The target is the SOUL heme-binding protein from Thalassiosirophycidae.

Target sequence: MGMVLGKITVEEPAFSVLFKRSLSSPQTSYEIRRYGQRYAIEAEYDSSSSTTRSPFMTLAGYIGVTKAPENEANEAIAMTAPVAMEQTTEKNKKLMRFILPSKYDEMSKIPKPNNADKVIIKEIAPAVGAVHQFNGSFTDSHCHEKIRALALQLSIDGVDLPKGEDGAVVLDKVKYEWWGFNPPFTLPFLRRNEVWIELSEEQVDKLVAEKKDEQS

Starting binder sequence: GELTKEEKSVVHGFRWFLGLSGDEEGIEEHLESIKDNKHQDVLLMALIEYVEEKNVKLSDEAIKQMKKIMKKNPKKFKDKYPIVEKNRR

A model of the two together, with the target as the first chain:
Amino acid sequence: MGMVLGKITVEEPAFSVLFKRSLSSPQTSYEIRRYGQRYAIEAEYDSSSSTTRSPFMTLAGYIGVTKAPENEANEAIAMTAPVAMEQTTEKNKKLMRFILPSKYDEMSKIPKPNNADKVIIKEIAPAVGAVHQFNGSFTDSHCHEKIRALALQLSIDGVDLPKGEDGAVVLDKVKYEWWGFNPPFTLPFLRRNEVWIELSEEQVDKLVAEKKDEQS
Amino acid sequence: GELTKEEKSVVHGFRWFLGLSGDEEGIEEHLESIKDNKHQDVLLMALIEYVEEKNVKLSDEAIKQMKKIMKKNPKKFKDKYPIVEKNRR
Repeated sequence: MGMVLGKITVEEPAFSVLFKRSLSSPQTSYEIRRYGQRYAIEAEYDSSSSTTRSPFMTLAGYIGVTKAPENEANEAIAMTAPVAMEQTTEKNKKLMRFILPSKYDEMSKIPKPNNADKVIIKEIAPAVGAVHQFNGSFTDSHCHEKIRALALQLSIDGVDLPKGEDGAVVLDKVKYEWWGFNPPFTLPFLRRNEVWIELSEEQVDKLVAEKKDEQS
Repeated sequence: GELTKEEKSVVHGFRWFLGLSGDEEGIEEHLESIKDNKHQDVLLMALIEYVEEKNVKLSDEAIKQMKKIMKKNPKKFKDKYPIVEKNRR
């Protein structure tokens, strides 16, 4: 019963909330989060592929979900939430990431992958950004709809994001990710999905200062 | 009762794997993936949950393999035998 109901039973990356923008539909609510430095493993995949199974199996193999870990230490590593995806600068290529548990807090603690061409260890720098949380399906199409809605709301709120001739934000020039917290068969109403748009410290400072005037 | 932290982690990853496999992999492939895992009992419980939720029809061979694992810990699986039989082809 609990397995279908969307409980998140694994570690998540730590963050603090700097600002919360609560809005009514059809506007997009969001919060500004700060994440610290963390490590991840990532696998590249071709978005013309019919599935994300291949990059998932690659990363799951490294940590040893069901089979022996495919790393030089033979070390089983706990899976965390979310599974993160990112669009690369090449339109056909995306990245899948597993954030490593927080105890892997320096490169020397992270075992090398057996196949370094497939699994890349990344140090993720501290960052600030906007997050919109939503339920329903975790598909690229649905998530990109939410990323566009978040970008629009940030622009309305005064964040200077690059725009095209039609006035829409040019996502190719924005650092964004989409995050799935639940296994895919979790009931849609119980799913936690999030989209992330990375911002600069300066953008966040301006946004927070401007929106303080809305706090009575 | 409660799953250990390690069991929660492997079950979380396996549920992702089941969901991403869709109809492309049969139950026999999933059983093969867990057969030598030290957490095979909790992984089989997750697989049975998937079978029930998706109304997956099980071959006689799949049921045989599931029961082989279930017999190793019969108290843990006593409530699962009816579900497995109910889903027989």

None of these binders has been made or tested, so every structure and binding effect described here is a prediction.

## Positions 53 and 54

What happens when E53L and K54M enter the binder's third helix? The design comes out ahead in the prediction and becomes the best design so far. Glu53 only grazes the target's Val4 and Leu187, whereas Leu53 rests against its Phe185. Met54, like the lysine it replaces, hardly reaches that ring. Putting a nonpolar side chain beside an exposed phenylalanine plausibly helps, though the two mutations are not tried separately.

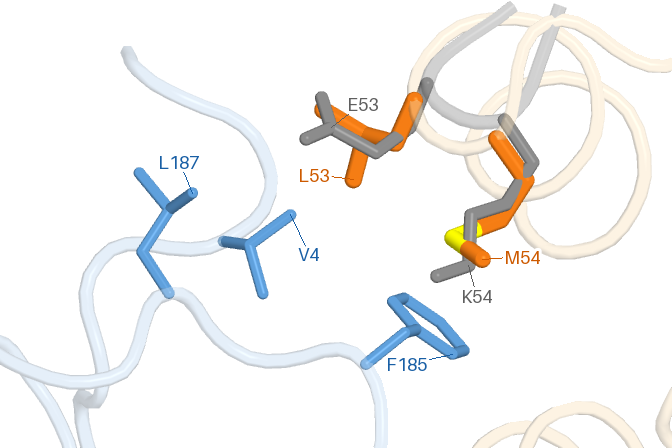
E53L and K54M near the target's Val4, Phe185 and Leu187, with old side chains gray, new ones orange and target residues blue. Here and below, any dashes link polar atoms that lie close in one sampled model; the description keeps to bonds found in a majority of the models.

## Position 33

Does S33M, in the second helix, make a difference? The prediction is about level, and the mutation is dropped. Methionine lies against the target's Thr66 and Lys67, which serine only brushes, and the binder's Ser21 gains a hydrogen bond to the target's Arg53. These added contacts bring no clear advantage.

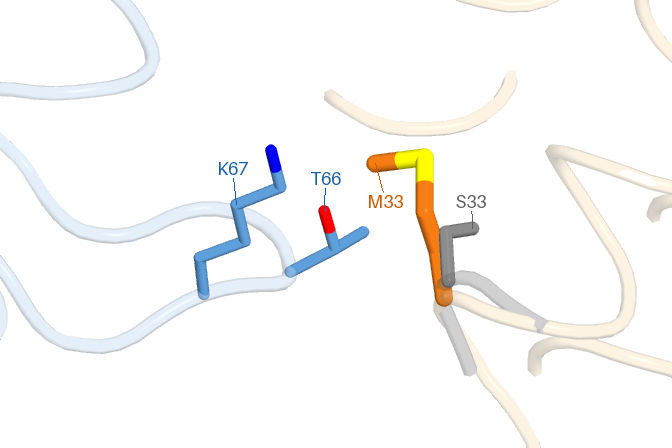
S33M beside the target's Thr66 and Lys67.

## Positions 33 and 37

What if S33M is paired with N37R in the following loop? This design draws roughly even with the best design so far, and neither mutation stays. Asn37 hydrogen-bonds to the backbone of the target's Thr66; arginine keeps that link and extends it to Val65. Met33 meets Thr66, where the binder's Phe17 takes over from Phe14. Since S33M alone is also level, arginine seems an acceptable substitute.

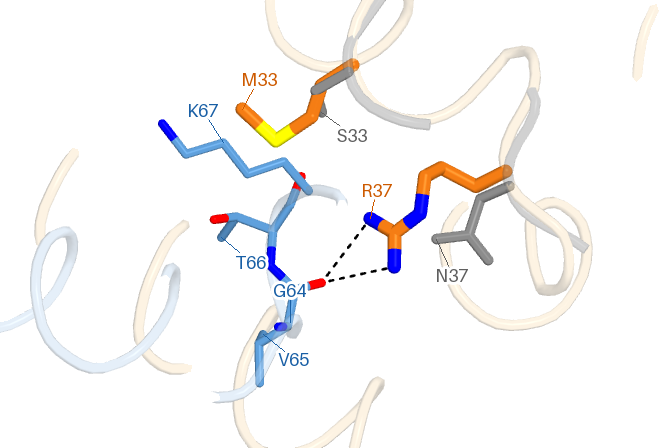
N37R and S33M along the target's Gly64 to Lys67.

## Position 27

How does I27V in the second helix fare? It makes no appreciable difference to the prediction and is set aside. Neither side chain stays in touch with the target, so removing a methyl group here probably leaves the interface alone.

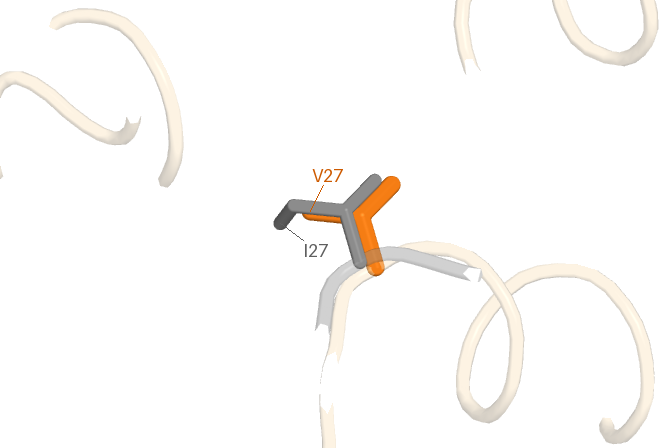
I27V, with no target residue near enough to draw.

## Position 17

What does F17L do in the first helix? Leucine comes out ahead in the prediction and joins the best design so far. Phenylalanine leans on the target's Met57, while leucine nestles among Phe56, Met57 and Val65. The binder's Ser33 and Ile34 also settle against the target's Lys67 and Thr66, respectively. A smaller side chain may fit this hydrophobic patch better than a rigid ring, letting the second helix draw closer.

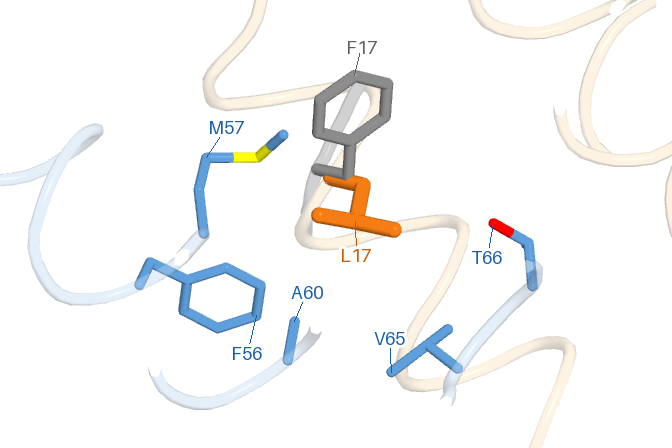
F17L among the target's Phe56, Met57, Ala60, Val65 and Thr66.

## Positions 19 and 49

What follows from G19A in the first helix and E49K in the third? The pair comes out behind in the prediction and is discarded. Ala19 presses on the target's Pro184 and Phe185, which glycine scarcely reaches, but the binder's Leu20 loses Pro184 and its Leu53 loses Phe185. Position 49 touches the target's Val4 with either charge. The extra methyl group may push the target's loop away, although the charge reversal could also be responsible.

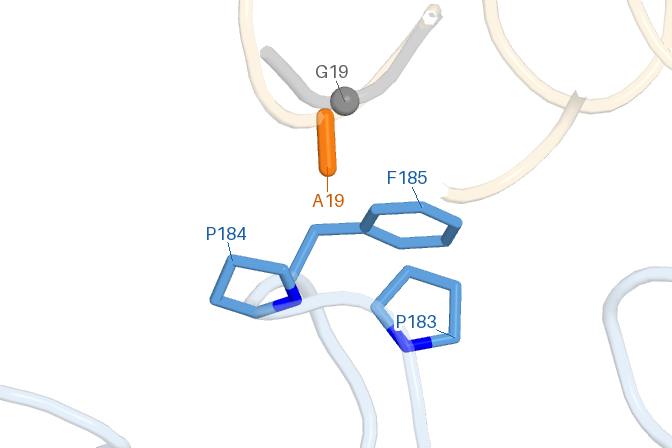
G19A beside the target's Pro183, Pro184 and Phe185.

## Position 15

How does the first helix respond to R15L? The predicted result is much the same, so arginine remains. Both side chains lie against the target's Pro183 and Phe185, and leucine swaps Met3 for Val4. The binder's Val11 gains the target's Met3 and Ile8, while its Leu53 loses Phe185. Arginine's nonpolar stem may matter more here than its charge.

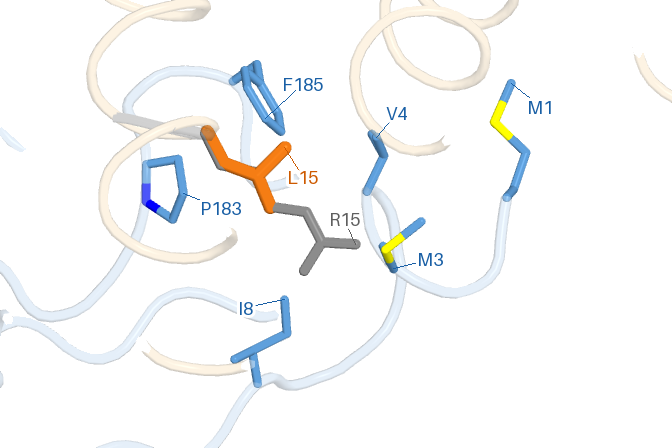
R15L near the target's Met3, Val4, Ile8, Pro183 and Phe185.

## Positions 9 and 18

What about S9A and L18M, both in the first helix? Together they come out ahead in the prediction and are carried forward as the best design so far. Ala9 still touches the target's Ala78 but gives up serine's hydrogen bond to the Met79 backbone. Met18 loses leucine's faint contact with the target's Phe185. Elsewhere, the binder's Lys8 shifts from the target's Thr9 to Ile8, and its Val11 gains Leu5 and Ile8. Alanine favors helices, which might help, but the contacts do not clearly explain the gain or assign it to either mutation.

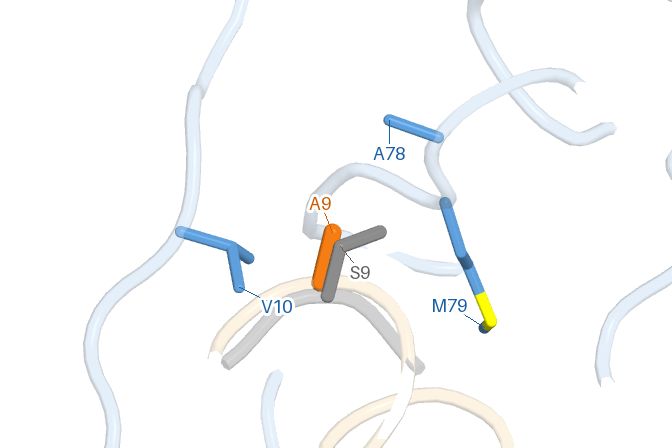
S9A next to the target's Val10, Ala78 and Met79.

## Position 80

Does K80V, in the fifth helix, change the outcome? The design stays about even in the prediction and is not kept. Valine touches the target's Val4 just as lysine does, so a fully nonpolar side chain apparently adds little.

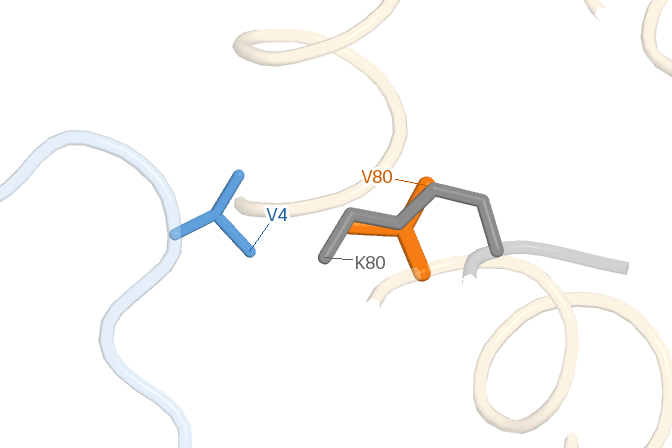
K80V beside the target's Val4.

## Position 80 again

And what of K80E? The prediction is again essentially unchanged, and lysine stays. Glutamate leaves the target's Val4 and only skims Gly2. With positive, nonpolar and negative side chains faring alike, this contact looks dispensable.

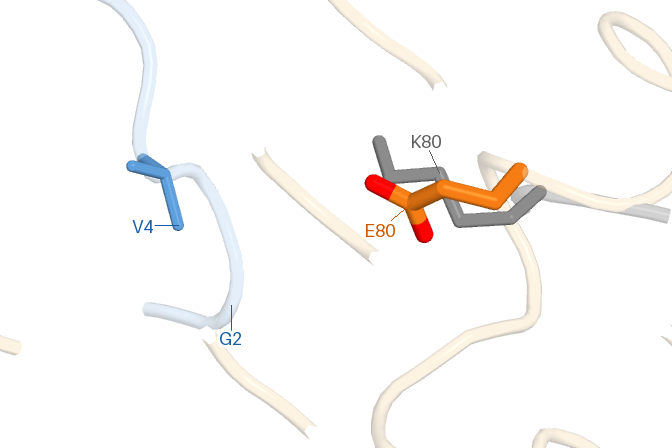
K80E near the target's Gly2 and Val4.

## Positions 10 and 45

Where do V10A in the first helix and M45H in the third leave the design? It roughly ties with the best design so far, which stands. Position 10 remains at the fringe of the target's Val65. His45 keeps methionine's contact with the target's Leu5 and adds Met3. The binder's Lys80 gains a hydrogen bond to the Met3 backbone, while its Val42 loses Leu5. These exchanges along the target's N-terminal stretch may cancel out.

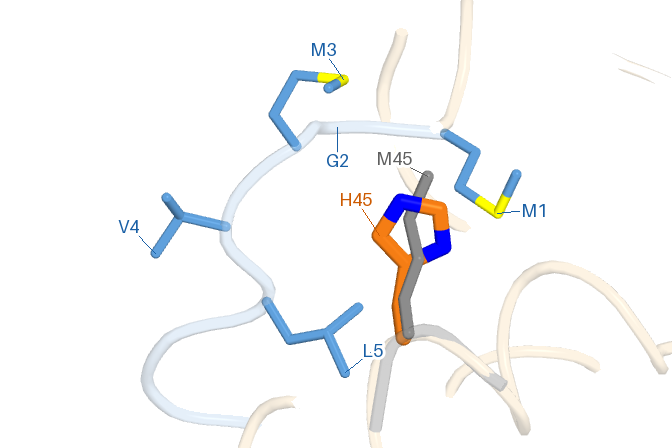
M45H beside the target's Met1 to Leu5.

## Positions 17 and 52

What comes of L17M with E52D in the third helix? Predicted binding hardly moves, and both are left out. Met17 meets the same target residues as leucine: Phe56, Met57 and Val65. Neither acid at position 52 holds a contact with the target. The result fits the idea that this patch suits nonaromatic hydrophobic side chains.

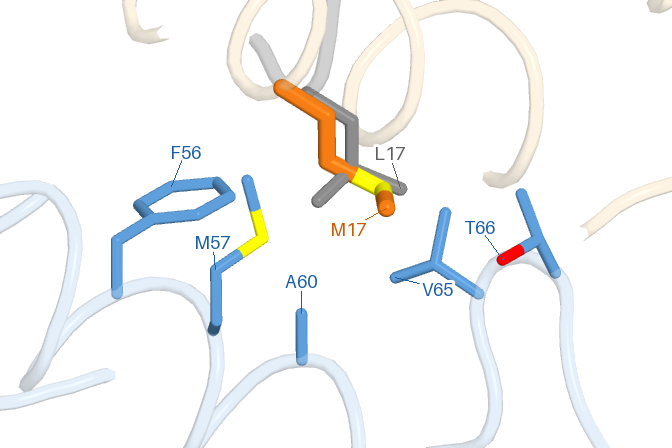
L17M among the target's Phe56, Met57, Ala60, Val65 and Thr66.

## Position 37

How does the binder's loop take N37F? Phenylalanine comes out behind in the prediction, so asparagine is retained. The ring lies against the target's Val65 and Thr66 but cannot supply the hydrogen bond to the Thr66 backbone. Asparagine and arginine both make that bond, suggesting that a donor is worth more here than hydrophobic bulk.

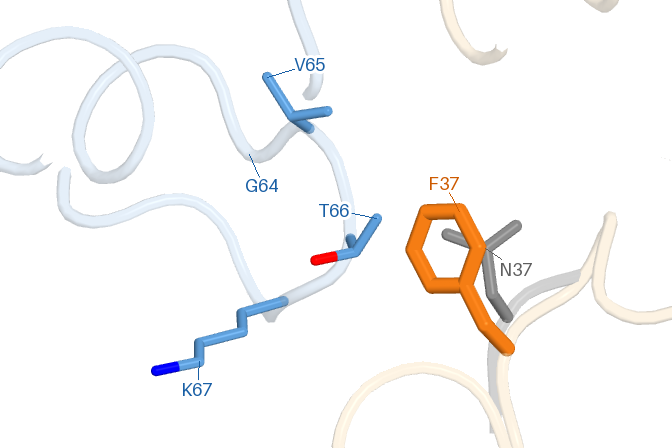
N37F along the target's Gly64 to Lys67.

## Positions 16 and 43

What is the effect of W16V in the first helix with L43I in the third? The prediction puts this design far behind, and it goes no further. Trp16 spans the target's Phe56, Met79, Val83 and Asn182 to Pro184. Valine reaches only Phe56, Pro183 and Pro184, and the binder's His12 loses its hydrogen bond to the target's Thr80 backbone. Position 43 stays marginal to the target's Thr66. An underfilled hydrophobic pocket is the likely cause, though W16V is not tried alone.

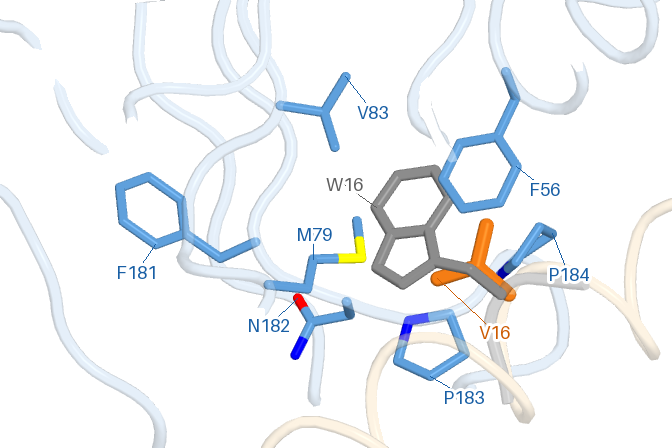
W16V among the target's Phe56, Met79, Val83 and Phe181 to Pro184.

## Positions 8 and 13

How do K8T and G13W play out in the first helix? They come out far behind in the prediction and are not adopted. Thr8 keeps lysine's contact with the target's Ile8. Where glycine leaves only slight contact, Trp13 pushes against the target's Phe56, Ala60, Val65, Thr66 and Met79. The binder's Leu17 loses Phe56 and Val65, and its Phe14 loses Thr66. Despite a new salt bridge from the binder's Glu25 to the target's Arg53, tryptophan probably wedges the surfaces apart, though K8T may contribute.

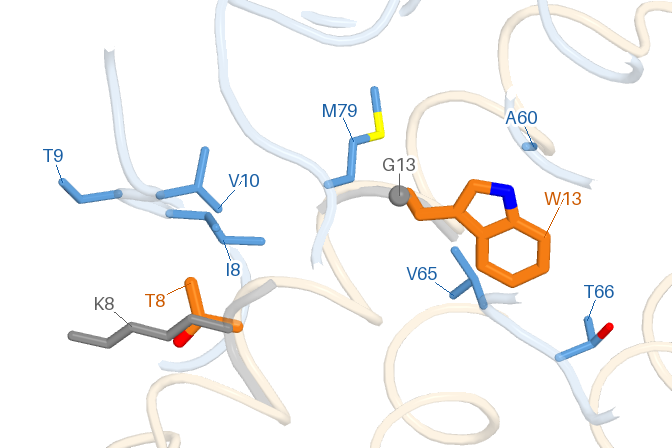
G13W and K8T near the target's Ile8, Ala60, Val65, Thr66 and Met79.

## Position 20

Does L20M in the first helix shift the balance? The design comes out about level in the prediction, and leucine stays. Methionine keeps the target's Phe56 and Pro184 and also reaches Arg53. Either hydrophobic side chain seems adequate.

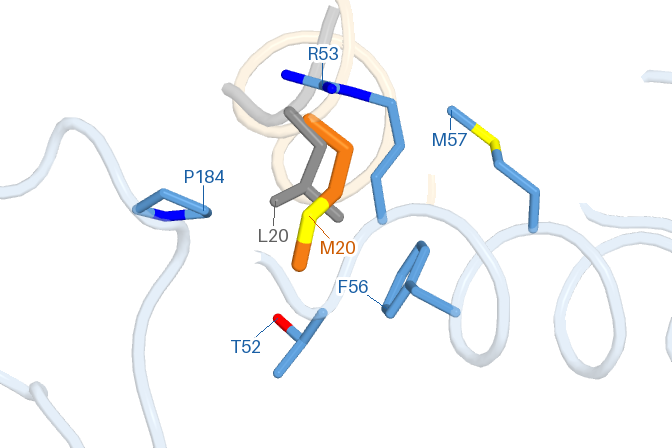
L20M near the target's Arg53, Phe56, Met57 and Pro184.

## The overall design

Which design leads overall? The one carrying S9A, F17L, L18M, E53L and K54M comes out far ahead of the start in the prediction, with a confidently modelled interface.

Its sequence: GELTKEEKAVVHGFRWLMGLSGDEEGIEEHLESIKDNKHQDVLLMALIEYVELMNVKLSDEAIKQMKKIMKKNPKKFKDKYPIVEKNRR

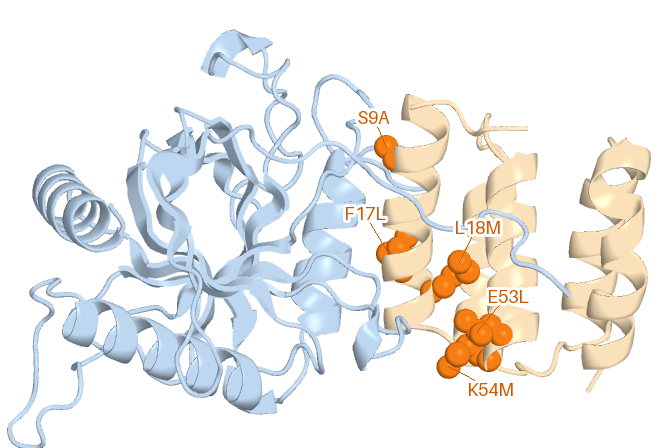
The final complex, with the target pale blue, the binder pale orange and side chains that differ from the start as orange spheres.

What does this target want from a binder? The predictions favor a hydrophobic face on the binder's first helix. Trp16 fills the pocket lined by the target's Phe56, Met79, Val83 and Pro184, with leucine or methionine at binder positions 17 and 20 alongside. Around this core, they favor a hydrogen-bond donor at binder position 37 for the target's Thr66 backbone, and probably a nonpolar residue at position 53 against the target's Phe185. Binder positions 15, 27, 33 and 80 tolerate the substitutions tried.

The predictions weigh against phenylalanine at binder position 37. Judging from paired mutations, they also discourage shrinking Trp16, putting bulk at Gly13 and, less certainly, enlarging Gly19. Extra contact at one position is no guarantee of better predicted binding, especially when it displaces the neighbors.